The starting design is a 69-residue minibinder that sits with its first helix along the target, cathepsin K from Neoptera, while a leading loop and two more helices add contacts around it. All the structures and outcomes here come from computation, and none has been measured.

Target sequence: MLLPLSAQQLVDCSTATGNRGCVGGSLRNTLKYLEKSKGLMTGYLYPYNAEQGECRFQNEMSVVNITSWAILPARDEKALEIAVATIGPVAASINASPKTFQLYHKGVYDDHLCNSDTVNHAMLIVGYTPTEWILKNWWGDNWGEHGYMRLAKNKNRCGIANYAAYVKV

Starting binder: MDDDSFFSPEDGGGLNMNDLARELAHLVANAAFGAEDERARIIADPSLSDEERFRRLDAVLDGFPPEER

A model of the two together, with the target as the first chain:
């Protein structure tokens, strides 16, 4: 079983590097926080409650530290594919505004109205096939395919390659 | 350093903090402890139905019980 890490630590504590709680945050500010904190606690010790509270990070209780992070070249799906193949999952930002995206239920999502002009939603790229990206969402199991989306590849659909990041531990 | 970039669309700012936090916690957990070969096998396995494929992916990727999302 995978050792769960604390999303709540990131919610509570990343204000130190510019995130603004319920107003919002960025990949960059959160990665800067992880770099400065030099640790991330387990979700068992620092449980998720979905509401911003006081930062309760205790470095002596952290179980992992990232050694580096990077933003991938913008709009470069080949670089993105290489990163997913050689490093592992990649944090993406995506355009989730179209109603077809929000109501997505199954199949390969390829709505051309999901343009790459802006990105506004965090989803994790966990793999790919020759024609599809495989994405994990955070909107529950009833959205998409058990909480996942298959997104058409090689079209920068929804801006999938616009602002993607990886970490190394 | 001044981090006004989180208000700029070009910098990927303005993301929902709960989704972003879950994305990055999963990213770090899978970078540290993940099973890359197992994820690839599940994605490529033609014998799995779509439902079973994603259920198995979720078990490999998610260290939290489903009700915590």
């Amino acid at each position: 079983m995978l050792l769960p890490l604390s999303a709540q630590q990131l919610v509570d504590c990343s204000t130190a590097t510019g995130n603004r709680g319920c107003v919002g945050g960025s990949l960059r500010n959160t990665l800067k926080y992880l770099e400065k904190s030099k640790g991330l606690m387990t979700g068992y010790l620092y449980p998720y409650n979905a509401e911003q509270g006081e930062c309760r990070f205790q470095n002596e209780m952290s179980v992992v530290n990232i050694t580096s992070w990077a933003i991938l070249p913008a709009r470069d799906e080949k670089a993105l594919e290489i990163a997913v193949a050689t490093i592992g999952p990649v944090a993406a930002s995506i355009n989730a505004s179209p109603k077809t995206f929000q109501l997505y239920h199954k199949g390969v999502y390829d709505d051309h109205l999901c343009n790459s002009d802006t990105v506004n939603h965090a989803m994790l790229i966990v793999g790919y096939t020759p024609t599809e990206w495989i994405l994990k969402n955070w909107w529950g199991d009833n959205w998409g395919e058990h909480g996942y989306m298959r997104l058409a590849k090689n079209k920068n659909r929804c801006g999938i390659a616009n602002y993607a990041a990886y970490v190394k531990v | 350093m001044d981090d006004d970039s989180f208000f700029s669309p070009e910098d990927g700012g303005g993301l929902n903090m709960n989704d972003l936090a879950r994305e990055l916690a999963h990213l770090v957990a899978n970078a540290a402890f993940g099973a890359e070969d197992e994820r690839a096998r599940i994605i490529a396995d033609p014998s799995l139905s779509d439902e079973e494929r994603f259920r198995r992916l979720d078990a490999v990727l998610d260290g939290f019980p489903p009700e915590e999302r």

In the first helix, binder Leu20, Leu24, Leu27 and Val28 meet largely hydrophobic surface. In the third, binder Asp50 and Asp58 form salt bridges with target Arg150 and Lys136. Each variant mutates the best binder so far, called the template, and is compared with it.

## Variant 1

What do Leu24→Thr, Phe54→Asn and Glu68→Ile do?

Result: Predicted affinity is about the same, so the template stays. Binder Thr24 keeps target Thr30 but trades target Leu27 and Leu31 for Leu10. Binder Asn54 gives up nearly all the ring's packing, while Ile68 settles against target Tyr48. Either the lost contacts matter little or the new ones compensate.

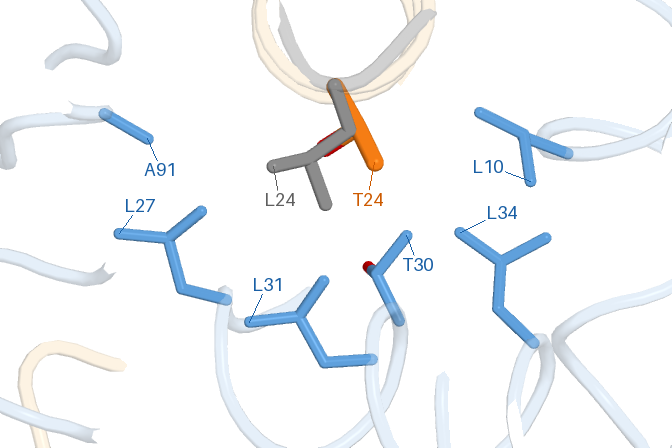
Leu24→Thr with target Leu10, Leu27, Thr30 and Leu31; in close-ups the old side chain is gray, the new one orange and the target blue. Here and below, any dashes link polar atoms that lie close in one sampled model; the text goes by what most predictions agree on, which may be fewer bonds.

## Variant 2

How does the binder take Glu10→Phe and Asp19→Lys?

Result: Predicted affinity is far lower, and the binder cannot be placed reliably. Binder Glu10 only grazes target Tyr163, whereas Asp19 lies against target His121 and Trp138. A long, positive lysine may fit poorly there, though neither mutation is tested alone.

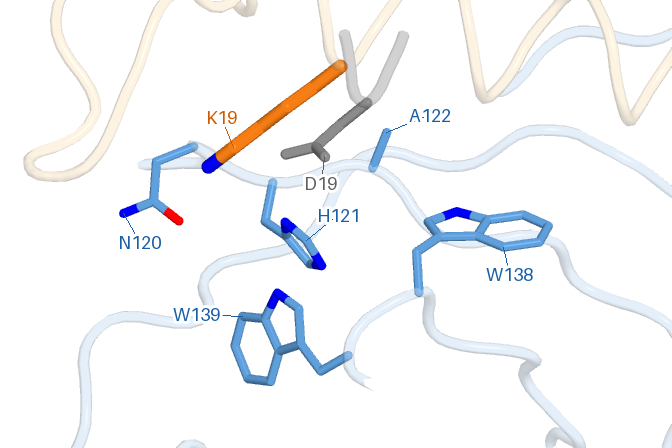
Asp19→Lys beside target His121 and Trp138.

## Variant 3

What follows from Asn18→Trp, His26→Asp and Leu27→Gln?

Result: Predicted affinity decreases sharply, with no dependable pose. In the template, binder Leu27 nestles among target Pro89, Val90, Leu124, Tyr166 and Val167, a greasy patch that probably suits a polar amide badly. The other mutations also alter interface residues and may share the cost.

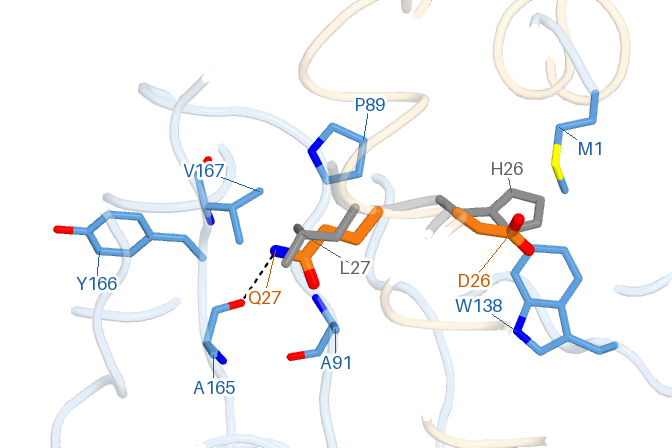
Leu27→Gln and His26→Asp near target Pro89, Trp138, Tyr166 and Val167.

## Variant 4

What happens with Phe6→Leu and Leu27→Ala?

Result: Predicted affinity is much lower, and the binder's position becomes uncertain. Alanine is nonpolar but presumably too short to fill the space of binder Leu27. Removing the binder's Phe6 ring from target Arg20, Gly24 and Gly25 may contribute.

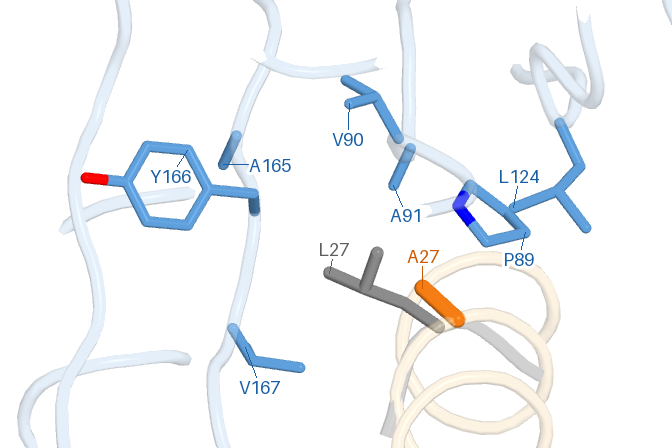
Leu27→Ala amid target Pro89, Val90, Leu124 and Tyr166.

## Variant 5

How do Leu20→Gln, Ile43→Trp and Pro66→His fare?

Result: There is a large decrease in predicted affinity, and no trustworthy complex emerges. Binder Leu20 ordinarily rests on target Gly25, Ser26, Leu27 and Ala122, where glutamine may be too polar. Tryptophan could also crowd target Gly127 and Ile134, the neighbors of binder Ile43.

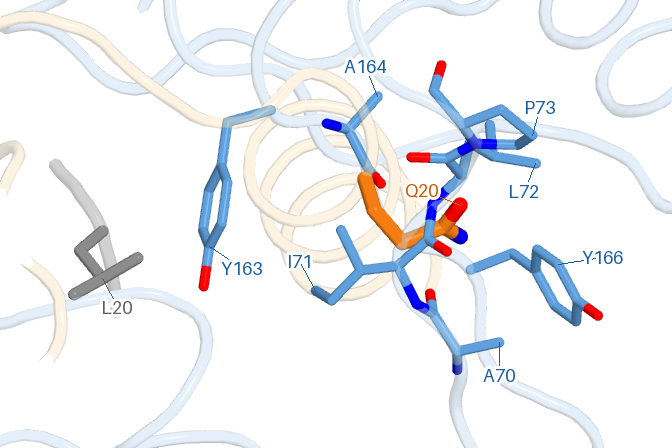
Leu20→Gln, with the variant laid onto the template's pose and target Ile71, Leu72 and Tyr163 drawn.

## Variant 6

What comes of Glu36→Arg and Phe64→Glu?

Result: Predicted affinity increases, and this becomes the template. Where binder Glu36 only brushes target Gly88 and Pro89, Arg36 hydrogen-bonds to the backbone of target Thr86 and Ile87. Arginine can donate to backbone carbonyls, as glutamate cannot, which may explain the gain, though it is not isolated. Binder position 64 lets go of target Pro4 and Leu5, and binder Asp11 gains a salt bridge with target Arg28.

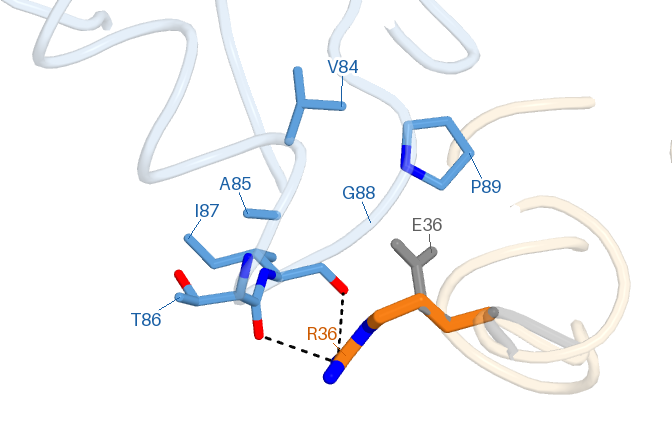
Glu36→Arg beside target Thr86, Ile87, Gly88 and Pro89.

## Variant 7

What is the effect of Leu15→Met, Asp50→Lys and Phe54→Tyr?

Result: Predicted affinity is lower. Binder Met15 adds contact with target Ala122, and Tyr54 hydrogen-bonds to target Glu145. Binder Lys50, however, replaces the salt bridge to target Arg150 with a meeting of positive charges, which plausibly outweighs those additions.

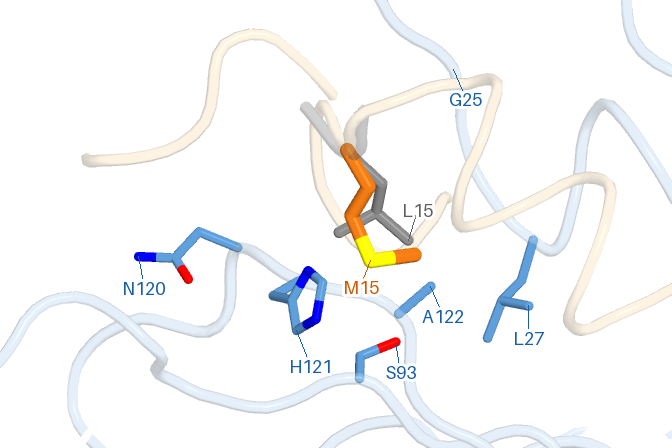
Leu15→Met near target Gly25, Ser93, His121 and Ala122.

## Variant 8

Where do Glu10→Pro, Glu23→Ser and His26→Glu lead?

Result: Predicted affinity decreases greatly. Binder Ser23 hydrogen-bonds to target Trp138 and the backbone of Ala122 and Met123, and binder Glu26 pairs with target Lys136. These favorable-looking contacts do not explain the drop. Pro10 may distort the binder's leading loop, whose Pro9 loses a hydrogen bond to target Tyr163.

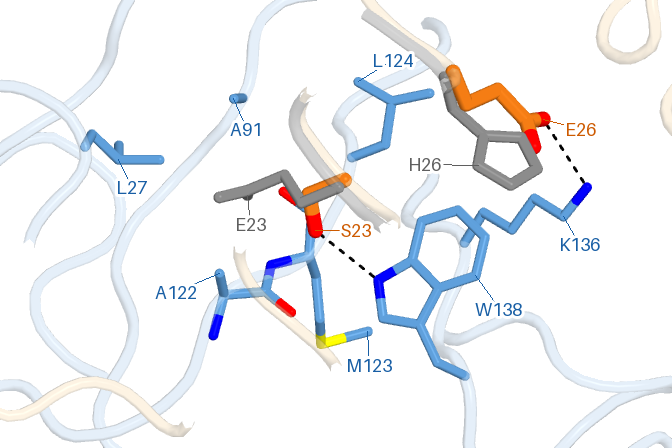
Glu23→Ser and His26→Glu with target Ala122, Met123, Lys136 and Trp138.

## Variant 9

What about Asp19→Pro, Arg39→Lys and Leu61→Ile?

Result: Predicted affinity is far lower, with no pose firm enough to interpret. In the template, binder Asp19 hydrogen-bonds to target His121, Arg39 leans on target Pro89, and Leu61 touches target Val126 and Tyr148. These contacts do not reveal which mutation is responsible.

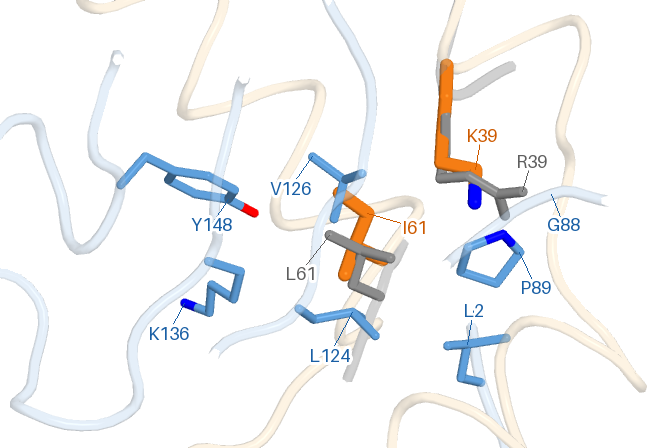
Leu61→Ile and Arg39→Lys with target Pro89, Val126 and Tyr148.

## Variant 10

How does the template respond to Leu20→Ala, Asp50→Leu and Asp58→Leu?

Result: A steep decrease in predicted affinity follows, and the binder finds no convincing placement. The leucines cannot form salt bridges with target Arg150 and Lys136, and binder Ala20 offers less surface to target Gly25, Ser26 and Leu27. Any of these losses could matter.

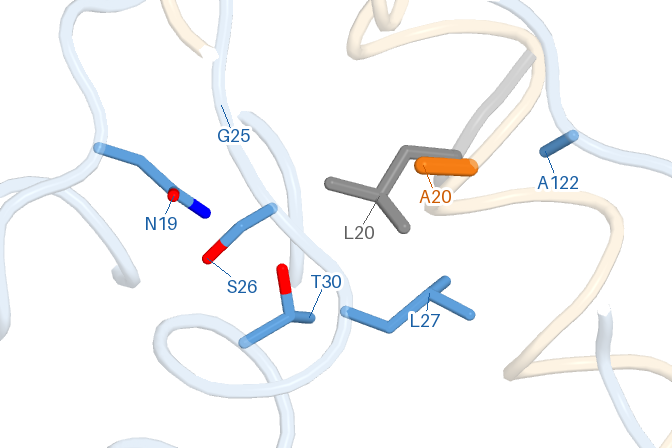
Leu20→Ala beside target Gly25, Ser26, Leu27 and Ala122.

## Variant 11

What happens when Asp19→Pro, Glu23→Ser and Leu61→Ile are combined?

Result: Predicted affinity is higher, and all three join the template. Binder Ser23 hydrogen-bonds to target Trp138 and the backbone of Ala122 and Met123, perhaps avoiding the cost of burying glutamate's charge. Binder Pro19 rests on target His121 near the start of the first helix, where proline is usually tolerated. Binder Ile61 keeps target Val126, and binder Asn16 gains a backbone hydrogen bond with target Asn120. Each mutation also appears in a much poorer variant, so its effect seems to depend on its companions.

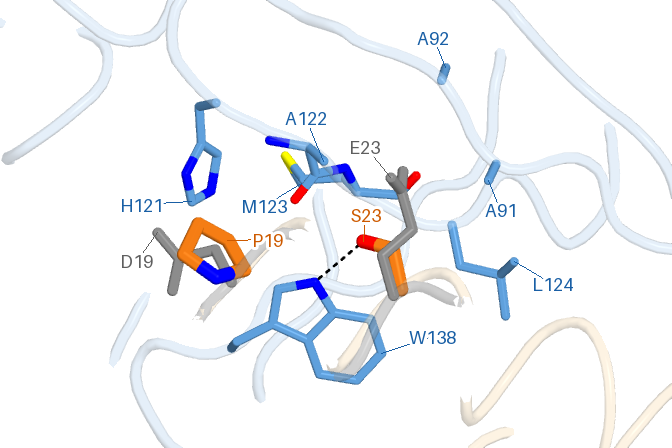
Glu23→Ser and Asp19→Pro with target His121, Ala122, Met123 and Trp138.

## Variant 12

What do Pro19→Asp, Asn30→Leu and Asp50→Lys bring?

Result: Predicted affinity decreases by a wide margin. Binder Asp19 recovers its hydrogen bond to target His121, but Asn16 loses its bond to target Asn120. Binder Leu30 keeps the same neighbors, while Lys50 again faces target Arg150. Both that repulsion and the lost backbone bond are plausible causes.

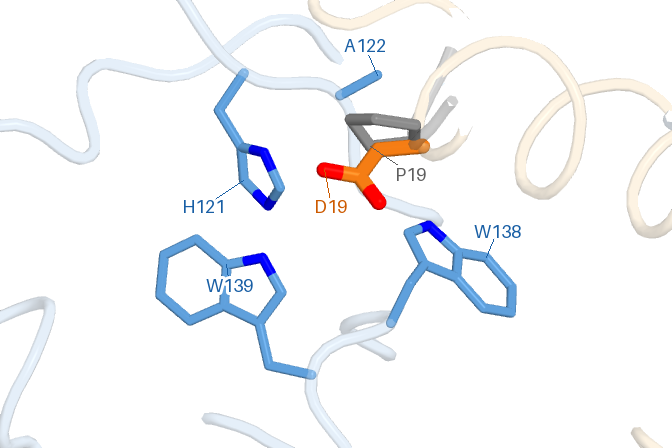
Pro19→Asp next to target His121 and Trp138.

## Variant 13

How do Ser5→Tyr and Asn18→Trp compare with the template?

Result: Predicted affinity is essentially unchanged, and neither is kept. Binder Tyr5 makes no lasting contact. Binder Trp18 gives up a hydrogen bond to the backbone of target Ala50 but reaches target Gln8, Val11 and Glu51, apparently an even trade.

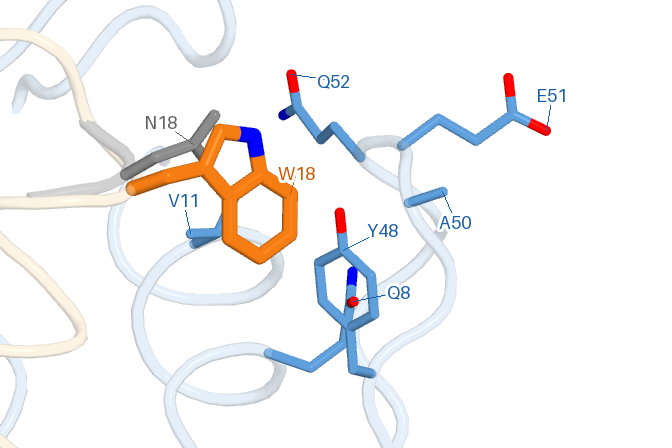
Asn18→Trp among target Gln8, Val11, Tyr48 and Glu51.

## Variant 14

What is the outcome of Asn18→Gly and Asn30→Tyr?

Result: This pair has lower predicted affinity. Binder Tyr30 meets target Leu2 and Pro89, just as asparagine does. Binder Gly18 loses the bond to target Ala50 and most contact with target Tyr48, and glycine may also loosen the helix.

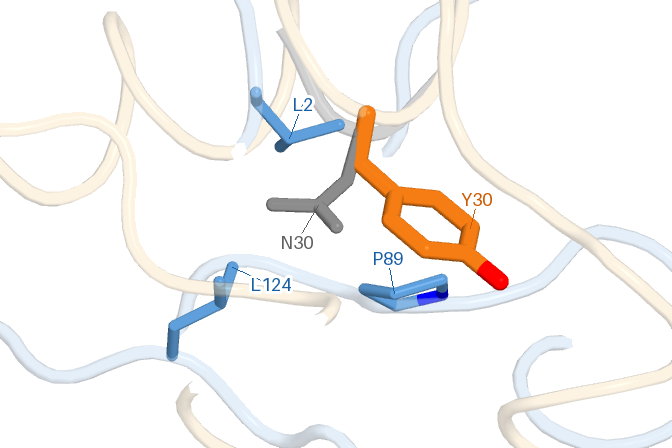
Asn30→Tyr with target Leu2, Pro89 and Leu124.

## Variant 15

What changes with Phe33→Ile, Asp50→Arg and Phe54→Tyr?

Result: Predicted affinity is much lower. Binder Ile33 adds contact with target Leu2, but neither Arg50 nor Tyr54 stays on the target, and binder Asp62 loses its salt bridge with target Lys136. Repulsion from target Arg150 may be pushing the third helix away.

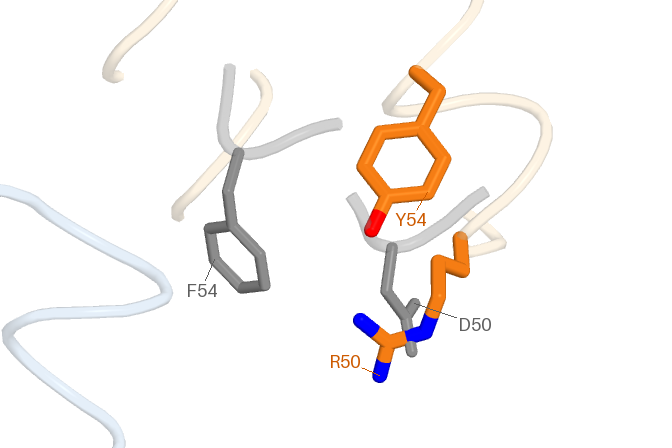
Phe54→Tyr and Asp50→Arg, with the template binder laid onto the variant's pose.

## Variant 16

How do Phe7→Tyr, Leu20→Phe and Phe33→Trp play out?

Result: Predicted affinity holds roughly level, and the template stands. Binder Phe20 extends to target Gly24, His121 and Ala122, and Trp33 covers more of the target's N-terminal stretch. The binder's leading loop may offset these gains, since Tyr7 scarcely makes contact and Leu15 loses its backbone bond to target Gly25.

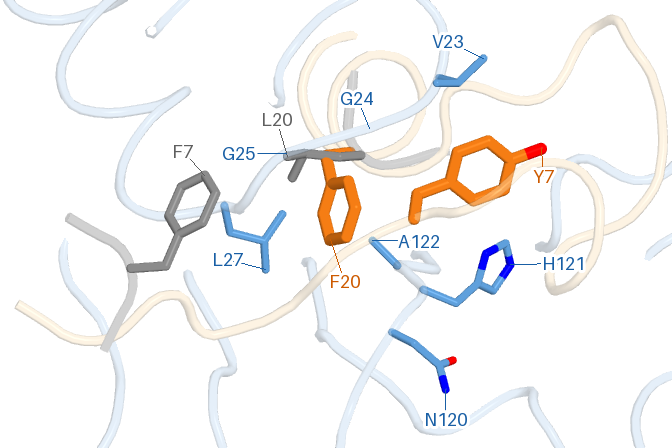
Leu20→Phe and Phe7→Tyr near target Gly24, Gly25, His121 and Ala122.

## Variant 17

What results from Glu10→Lys and Ile61→Leu?

Result: Predicted affinity decreases. Binder Leu61 regains target Tyr148, and the backbone of binder Lys10 bonds to target Tyr163. The cost may lie elsewhere, as binder Asn16 and Arg22 lose hydrogen bonds to the backbone of target Asn120 and Trp138.

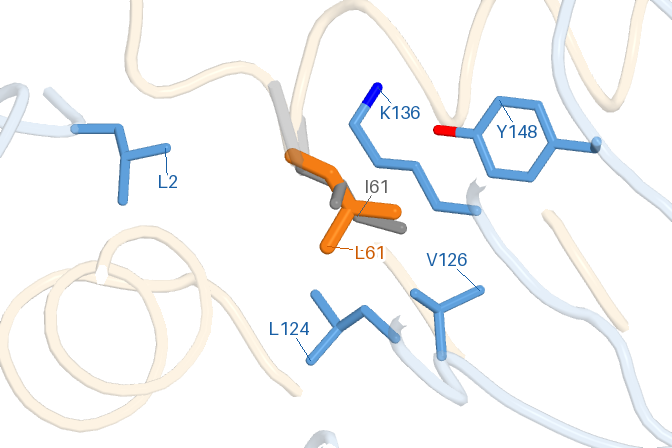
Ile61→Leu beside target Val126, Lys136 and Tyr148.

## Variant 18

What do Leu24→Glu and Glu51→Leu do?

Result: Predicted affinity is far lower, and no reliable pose forms. Binder Glu51 has no steady target partner, so suspicion falls on placing a charge against target Leu27, Thr30 and Leu31. Uncharged threonine at binder position 24 is tolerated in the first variant.

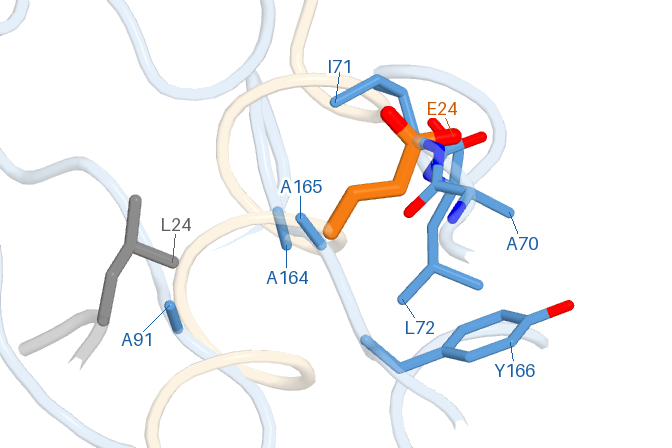
Leu24→Glu, with the variant laid onto the template's pose and target Ile71, Ala91 and Tyr166 drawn.

## What the predictions favor

The best design is variant 11, with far higher predicted affinity than the start and a confidently modelled interface. It carries Asp19→Pro, Glu23→Ser, Glu36→Arg, Leu61→Ile and Phe64→Glu.

Final binder: MDDDSFFSPEDGGGLNMNPLARSLAHLVANAAFGARDERARIIADPSLSDEERFRRLDAVIDGEPPEER

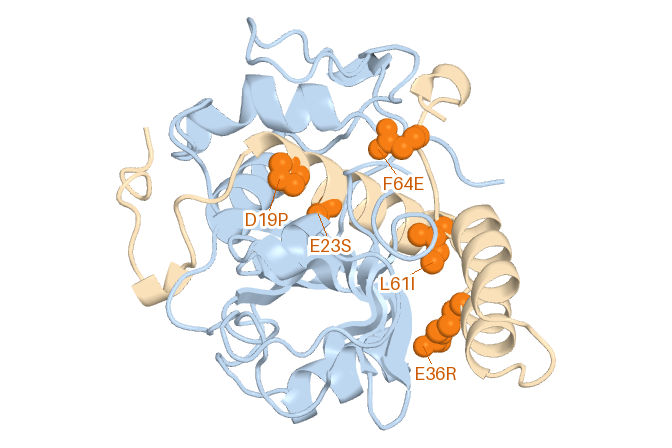
The whole final complex, with the target pale blue, the binder pale orange and side chains that differ from the start as orange spheres.

Because the mutations come in groups, preferences at single positions are inferences. The predictions favor a first helix anchored by sizeable nonpolar side chains, with leucine at binder position 27 and leucine or phenylalanine at 20, alongside an uncharged residue at 24. They also favor binder Pro19, Ser23 and Ile61 together, and hydrogen bonds to the target backbone from binder Asn16, Ser23 and Arg36. In the third helix, they favor an acid at binder position 50 facing target Arg150, and probably another at 58 facing target Lys136.

The choices to avoid in the binder are alanine or glutamine at 20 and 27, an acid at 24 and, most consistently, a positive charge at 50. Extra aromatic bulk at 18, 20 or 33 widens contact without raising predicted affinity.